The target is an HTH LytTR-type domain-containing protein from Lactiplantibacillus pentosus: MKNSVDGGKSMKFDVCICSEDFASGECFCQKFNGGPELSLVKRVCHLSSLKRVARYLTQKPNYQVYFVVFAHWDTYALKVCRLIRAVDKFAVISLVTTQPVNAMAIIQSRVYPLNTYSIGDSDLNRRIVTDLKASLRLPMIGSSQKNGGWFFFENKSISLQLPLLDVNYFQTADEPHKIDVVTNFSKRTVTAKLSEIVVANPSFIRVHRSFVVNVPNIEVMDRSLQMLMMNNGDQIPVARRMMAEVGARIRSFNAGEGGVIGVQ

The starting binder is a 120-residue nanobody: QVQLQESGGGLVQAGGSLRLSCAASGSTFRFAGMGWYRQAPGKQRELVAHSLGDVFTIYADSVKGRFTISRDNAKNTVYLQMNSLKPEDTAVYYCNAFRTPGPGDRLNYWGQGTQVTVSS

Predicted structure:
């Protein structure tokens, strides 16, 4: 996985704060949102019970950062971490303690957090942002769509349900009747046609006979080269006849939702 | 190629019981979650019950205490025991399974659905 995020683009993401003690969770949420280092956060979801975490995991599989805020490790916090990890072994979990904890117990639990922080640390927000930037590329979280930010697609061969913000583009695959679905972190080949995909979500536009892109994930449109740079770093050609429509679509998106700064 | 096949739907009187089954085929891997959604005419698809990583089971409030989900990982099969059925449980019930094969990745699989009709 390439971690090529340069600090010149604003990346925003949802944060899931898991804390059984509501006051502690709200305290962390206020500290997390109030610091200038944390302007990357788009939305904070406070999940105050194991049931709420489970419901989130079944219905909103967005690329998320989880903060588990706790005083005592071997109760709510451990159960939440185990649930998250059982569903998604790639989940980014950070631990925030309000009291001294047995670090060996955390290590031996094998939940593999990114890091463990004390809520009282004076440099907490800077350390969190540094660790997140060093560890992974976070997708931009900007959807307020009717479907809760999901892209859903189905044909006779497949059903596909993806967080819309993770989808960069689709391309024709080498194999006949197949396309590649390219997200922030993966590329998958499925049986489908680009013509079926492009009508499946209004944010999609066919830019080339072989490519459909998700407009919110366009980072740069280079008109002289007739190319798009996607947020995942890939370059996508634009057919000459489509240049004006793609440009108009980018401007329309920027006027309505704010976000991608397209042309340099 | 993963396929989900539901069975066990049908017509039943209020107060009765049904047991739904969903078998996954074409899979050599264990799903991170398996469960059930339903969709009544004119309504959005809603969660009924889900088994997450064999560590947690979630139920919609409207079915809690009446429905029980269980899972046989050796057969990649999930079951829904539905007791004390009510007319408002009438819907097409869809099996769902998912996996998370990489960072930020989620693959969902859906069955074709099985009709459950509860008469008063």

The site centers on two helical stretches of the target, L50 to T58 and R82 to V87, with loop residues K60, D88 and F90 nearby. The binder's CDR2 loop covers the largely hydrophobic helical surface, while CDR3 reaches toward the loops. Numbering is sequential along each chain and follows no antibody scheme.

All structures and outcomes here are computed predictions, and real binding may differ. Each trial mutates the running best, initially the starting binder.

## Trial 1: Positions 52, 59 and 106

Would L to Y at position 52, Y to S at position 59 and R to K at position 106 improve predicted binding? No, a large setback. Binder L52 sits among target A54, T58, L83 and V87, binder Y59 grazes the site, and binder R106 hydrogen-bonds to the target's backbone. The variant cannot be placed reliably. Tyrosine may be too bulky at 52, though the other mutations could contribute.

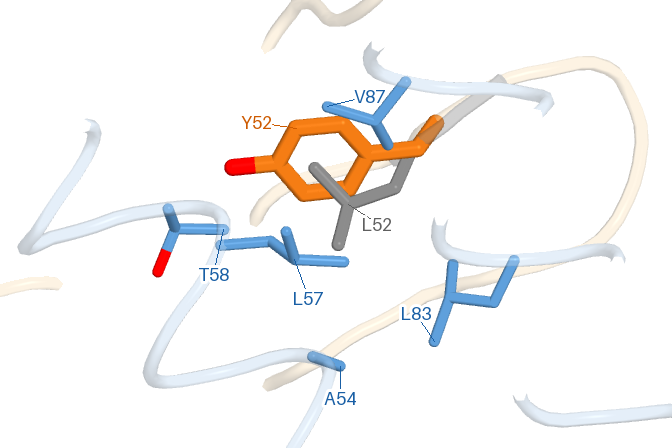
L to Y at position 52 on the earlier pose, with the old side chain gray, the new one orange and target A54, T58, L83 and V87 blue. In every panel, a dashed line is a polar contact in that particular model; the text counts only contacts that most of the models share.

## Trial 2: Positions 52, 53 and 56

Say we introduce L to A at position 52, G to N at position 53 and F to Y at position 56: gain, loss or no real change? A large predicted loss. Binder L52 and F56 both touch target A54 and L83, while binder G53 skims target A86. No dependable pose emerges afterward, but alanine plausibly leaves a gap in this hydrophobic cluster.

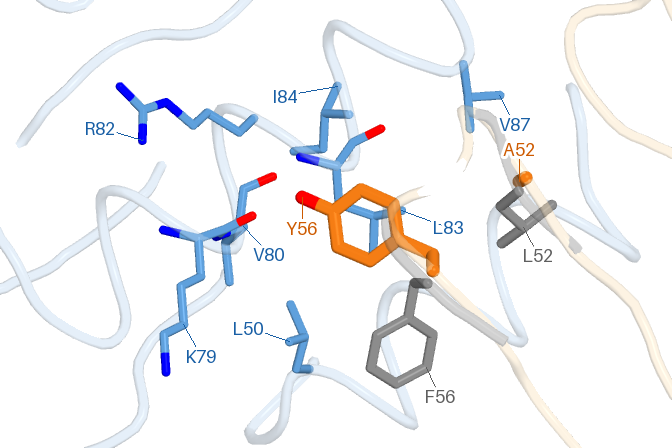
L to A at position 52 and F to Y at position 56 on the earlier pose, with target L50, L83 and V87.

## Trial 3: Positions 59 and 107

If Y to L at position 59 and L to Y at position 107 were the only differences, would predicted binding stay the same? No, it would decrease. Position 59 remains marginal, but the new Y107 finds target F152. The binder shifts, losing hydrogen bonds to the backbone of target V87 and L57 and its contact with F90. The new contact apparently cannot repay those losses.

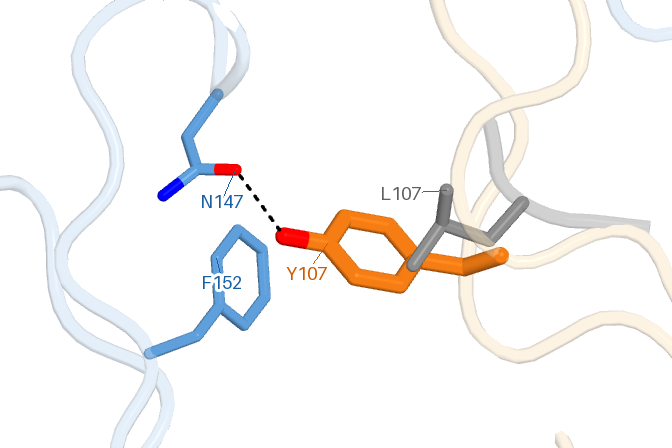
L to Y at position 107 in the new pose, with target N147 and F152.

## Trial 4: Positions 52, 102 and 107

Do L to Y at position 52, G to W at position 102 and L to Q at position 107 help or harm? They harm predicted binding badly. Binder G102 and L107 have little target contact to lose, and the variant has no trustworthy pose. Crowding at 52 is again a suspect, as is the bulky tryptophan.

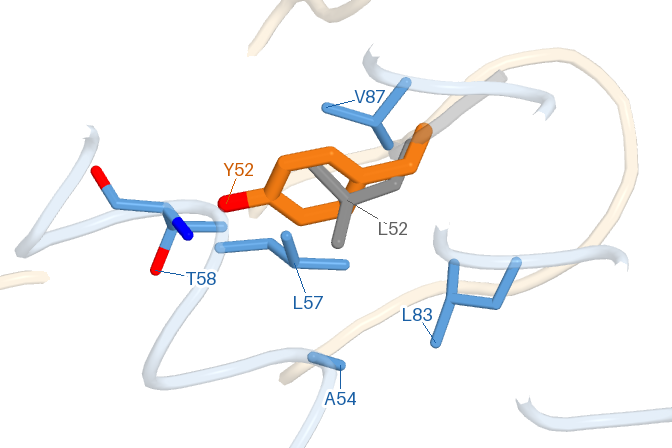
L to Y at position 52 on the earlier pose, among target A54, L57, T58, L83 and V87.

## Trial 5: Positions 103 and 104

Would P to M at position 103 and G to K at position 104 improve on the running best? No, a predicted setback. Binder P103 rests on target F90, whereas methionine meets target Y63 and P139 in a shifted pose. Lysine, like the glycine before it, only brushes Y63. Losing proline's rigidity and its fit against an aromatic ring may be the cost.

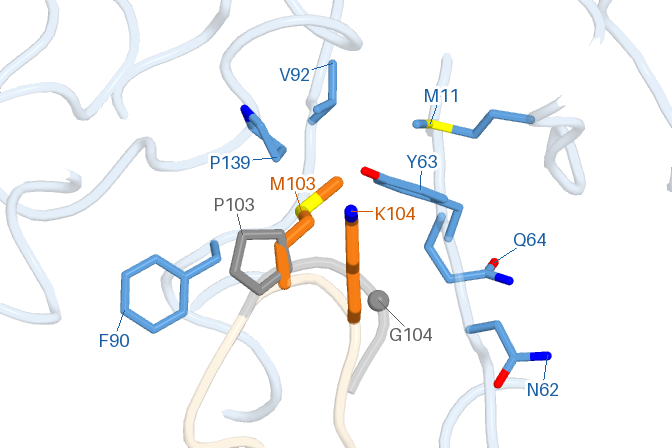
P to M at position 103 and G to K at position 104 in the new pose, with target Y63, F90 and P139.

## Trial 6: Positions 54, 104 and 105

Suppose we make D to N at position 54, G to R at position 104 and D to L at position 105: is anything gained or lost? No real change is predicted. As the pose adjusts, R104 reaches target M11, L105 grazes target F152, and position 54 still lacks a steady partner. These peripheral contacts seem to add little, and the starting binder remains the running best.

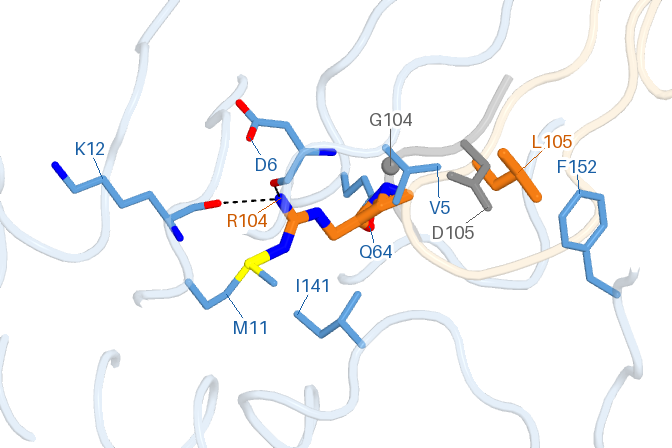
G to R at position 104 and D to L at position 105 in the new pose, with target M11 and F152.

## Trial 7: Position 100

With T to V at position 100 alone, would predicted binding stay the same? No, it would increase. Valine gives up threonine's hydrogen bond to the backbone of target V87 but stays against D88, and the binder resettles with its P103 touching target P139. A similarly shaped nonpolar side chain may simply seat the loop better. This mutation is carried forward.

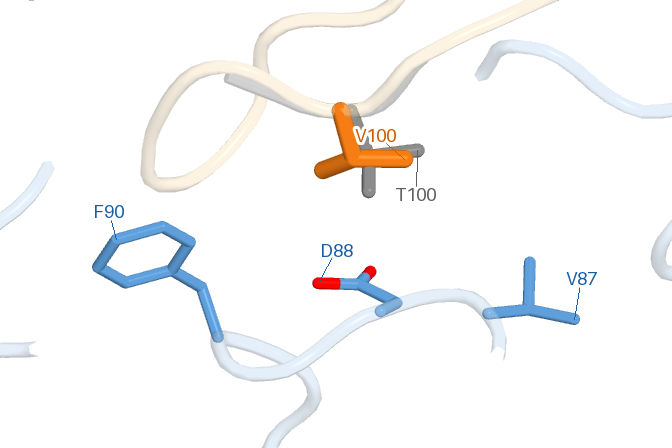
T to V at position 100 in the new pose, with target V87, D88 and F90.

## Trial 8: Positions 58, 102 and 106

Is the binder helped or harmed by I to M at position 58, G to A at position 102 and R to N at position 106? Harmed, in the prediction. Methionine loses target K51, while alanine still only skims target F90. The shorter N106 keeps a hydrogen bond to the backbone of target K60 but drops those to L57 and T58. Binder V100 also leaves target D88, so the damage may be shared.

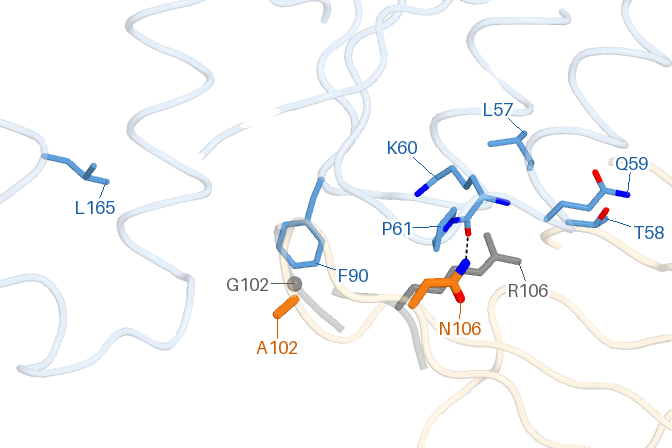
R to N at position 106 and G to A at position 102, with target L57, T58, K60 and F90.

## Trial 9: Position 32

Say we engineer A to S at position 32: gain, loss or no real change? No real change in predicted binding. This CDR1 residue stays against target V87 and adds a hydrogen bond to its backbone, but the pose moves and binder R106 loses its bond to target K60. The effects may cancel, and serine is not kept.

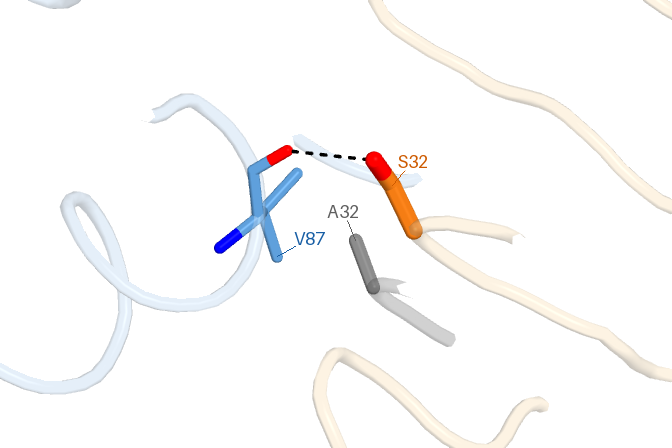
A to S at position 32, beside target V87.

## Trial 10: Positions 55, 105 and 108

Would predicted binding hold steady with V to I at position 55, D to L at position 105 and N to D at position 108? No, it would rise. Isoleucine keeps valine's contacts with target L83 and A86 and extends to R82. L105 and D108 lightly touch target G148 and K60, respectively, and binder R106 moves a backbone hydrogen bond from target K60 to Q59. Fuller coverage of the helix is a plausible cause, though no mutation is isolated. All three are carried forward.

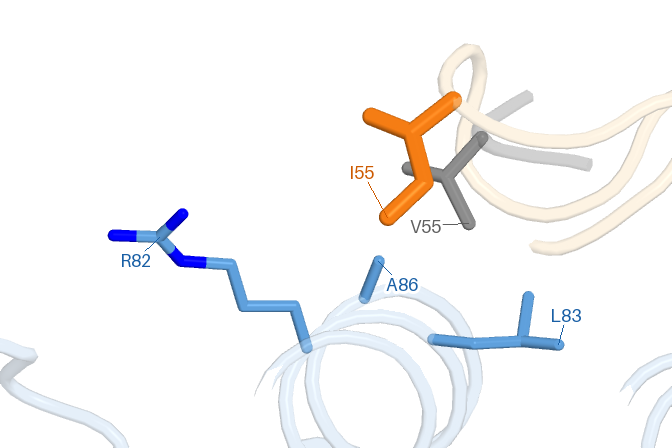
V to I at position 55, with target R82, L83 and A86.

## Trial 11: Positions 52 and 56

Plainly, do L to G at position 52 and F to Y at position 56 help or harm? They severely harm predicted binding. Both original side chains lie against target A54 and L83, and the variant finds no convincing placement. Glycine removes the side chain entirely, probably hollowing out the interface.

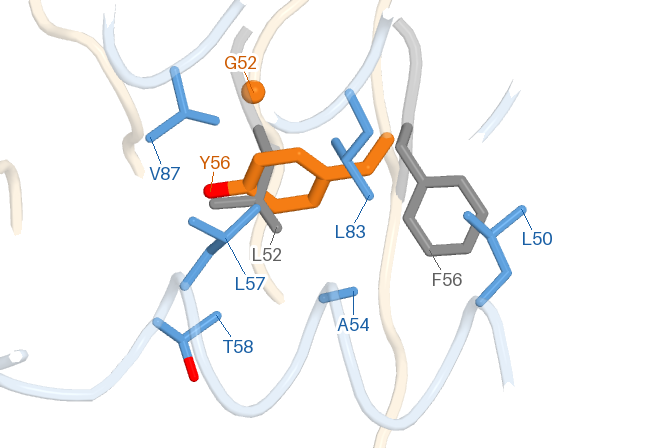
L to G at position 52 and F to Y at position 56 on the earlier pose, with target L50, A54, L83 and V87.

## Trial 12: Positions 56 and 104

Would adopting F to Y at position 56 and G to R at position 104 give a better binder? Yes, a predicted improvement. Tyrosine preserves the contacts with target L50, A54 and L83, suggesting that its companion mutations drove the losses in trials 2 and 11. Where glycine only grazed target Y63, arginine lies along M11 and Y63 and hydrogen-bonds to the backbone of L136. That reach may explain the gain, but arginine was also in the neutral trial 6, so context seems to matter. Both mutations are kept.

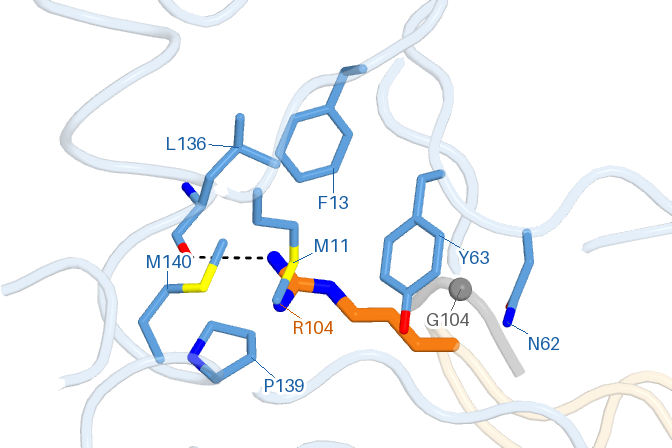
G to R at position 104, with target M11, Y63 and L136.

## Trial 13: Positions 29, 52 and 99

Say we make F to M at position 29, L to T at position 52 and R to G at position 99: gain, loss or neither? A large predicted loss. The smaller, more polar threonine only brushes target A54, T58 and V87, where leucine sat snugly, and binder I58 loses target K51. Positions 29 and 99 make little contact before or after, although they could affect loop shape.

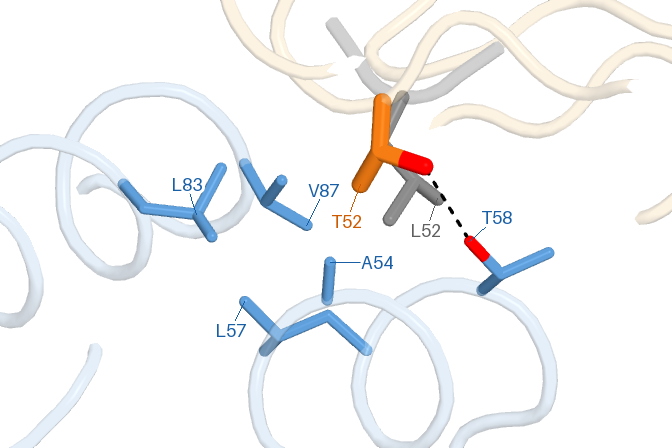
L to T at position 52, among target A54, L57, T58, L83 and V87.

## Trial 14: Position 100

If V to D at position 100 were the only difference, would predicted binding be unchanged? No, it would fall. Aspartate forms a salt bridge with target K60 but puts negative charge beside D88, valine's former partner. The shifted pose also brings binder R106 near the positive K60. Repulsion likely outweighs the new bridge.

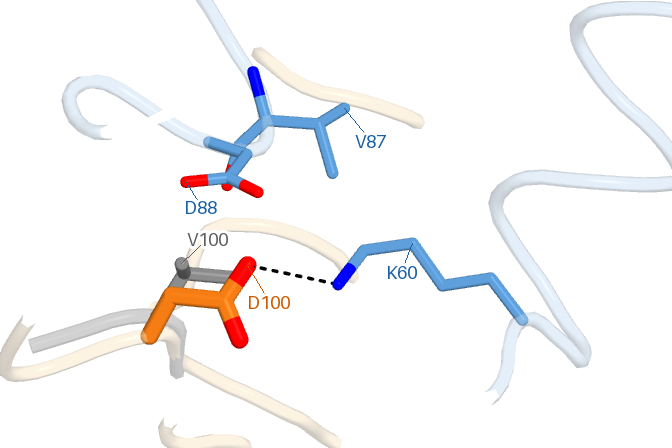
V to D at position 100 in the new pose, with target K60, V87 and D88.

## Trial 15: Positions 56, 103 and 109

Do Y to P at position 56, P to K at position 103 and Y to K at position 109 help or hurt? They hurt predicted binding greatly. Binder Y56 covers target L50, A54 and L83, binder P103 meets target F90, and Y109 has no steady partner. The variant's pose is too uncertain to read, but proline at 56 may both strip away aromatic packing and distort CDR2.

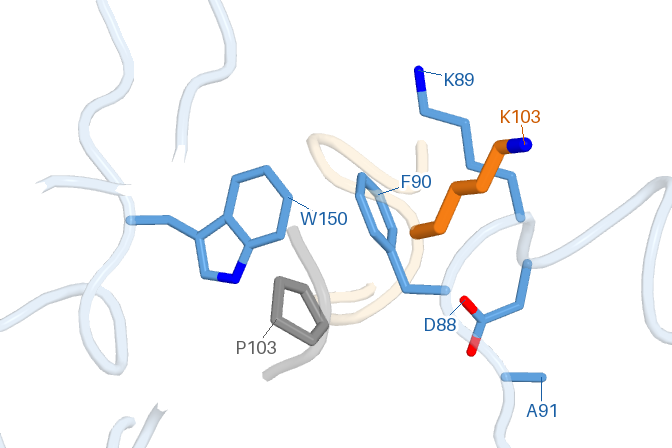
P to K at position 103 on the earlier pose, with target D88, K89 and F90.

## Trial 16: Positions 53 and 98

Would G to Q at position 53 and F to S at position 98 improve the running best? No, a large predicted setback. Glutamine gains packing and a backbone hydrogen bond at target A86, but serine loses phenylalanine's contacts with target K60 and V87. Binder I55 and I58 also release target R82 and K51. The missing ring, a less accommodating CDR2 or both could be responsible.

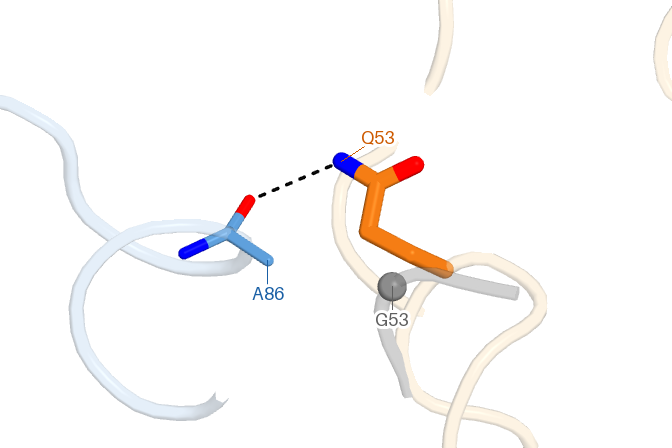
G to Q at position 53 in the new pose, beside target A86.

## What the predictions favor

The overall best is the design from trial 12, predicted to be far better than the start: QVQLQESGGGLVQAGGSLRLSCAASGSTFRFAGMGWYRQAPGKQRELVAHSLGDIYTIYADSVKGRFTISRDNAKNTVYLQMNSLKPEDTAVYYCNAFRVPGPRLRLDYWGQGTQVTVSS

It carries I55, Y56, V100, R104, L105 and D108 as its new residues, and its interface is modelled with confidence.

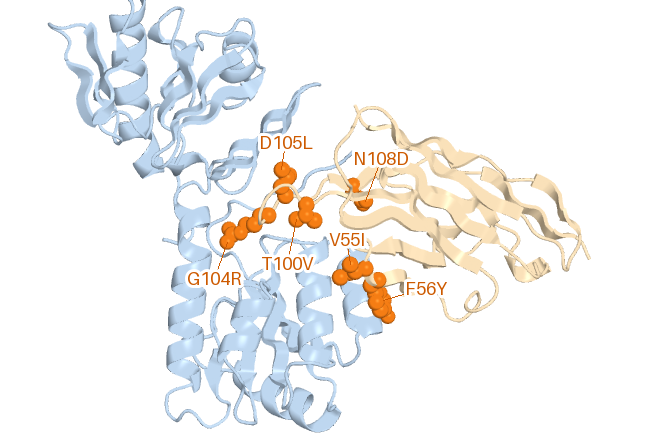
The final complex, with the target pale blue, the binder pale orange and side chains that differ from the start as orange spheres.

Against the target's helices, the predictions favor a hydrophobic CDR2: leucine at binder position 52, isoleucine at 55 and 58, and an aromatic ring at 56. Every variant replacing L52 fares far worse, although each carries other mutations too.

In CDR3, they favor aromatic F98 against target K60 and V87, nonpolar V100 beside target D88, and P103 on target F90. Long arginines suit the edges, with R104 reaching target M11, Y63 and L136, and R106 bonding to target P61's backbone and pairing with D88. The binder's acidic D61 and D108 form salt bridges with target K51 and K60.

The predictions argue against resizing binder position 52, removing the rings at 56, 98 or 103, shortening R106 or placing negative charge at 100, though only the last is tested alone. Above all, they favor adding contacts only where the hydrophobic center stays intact.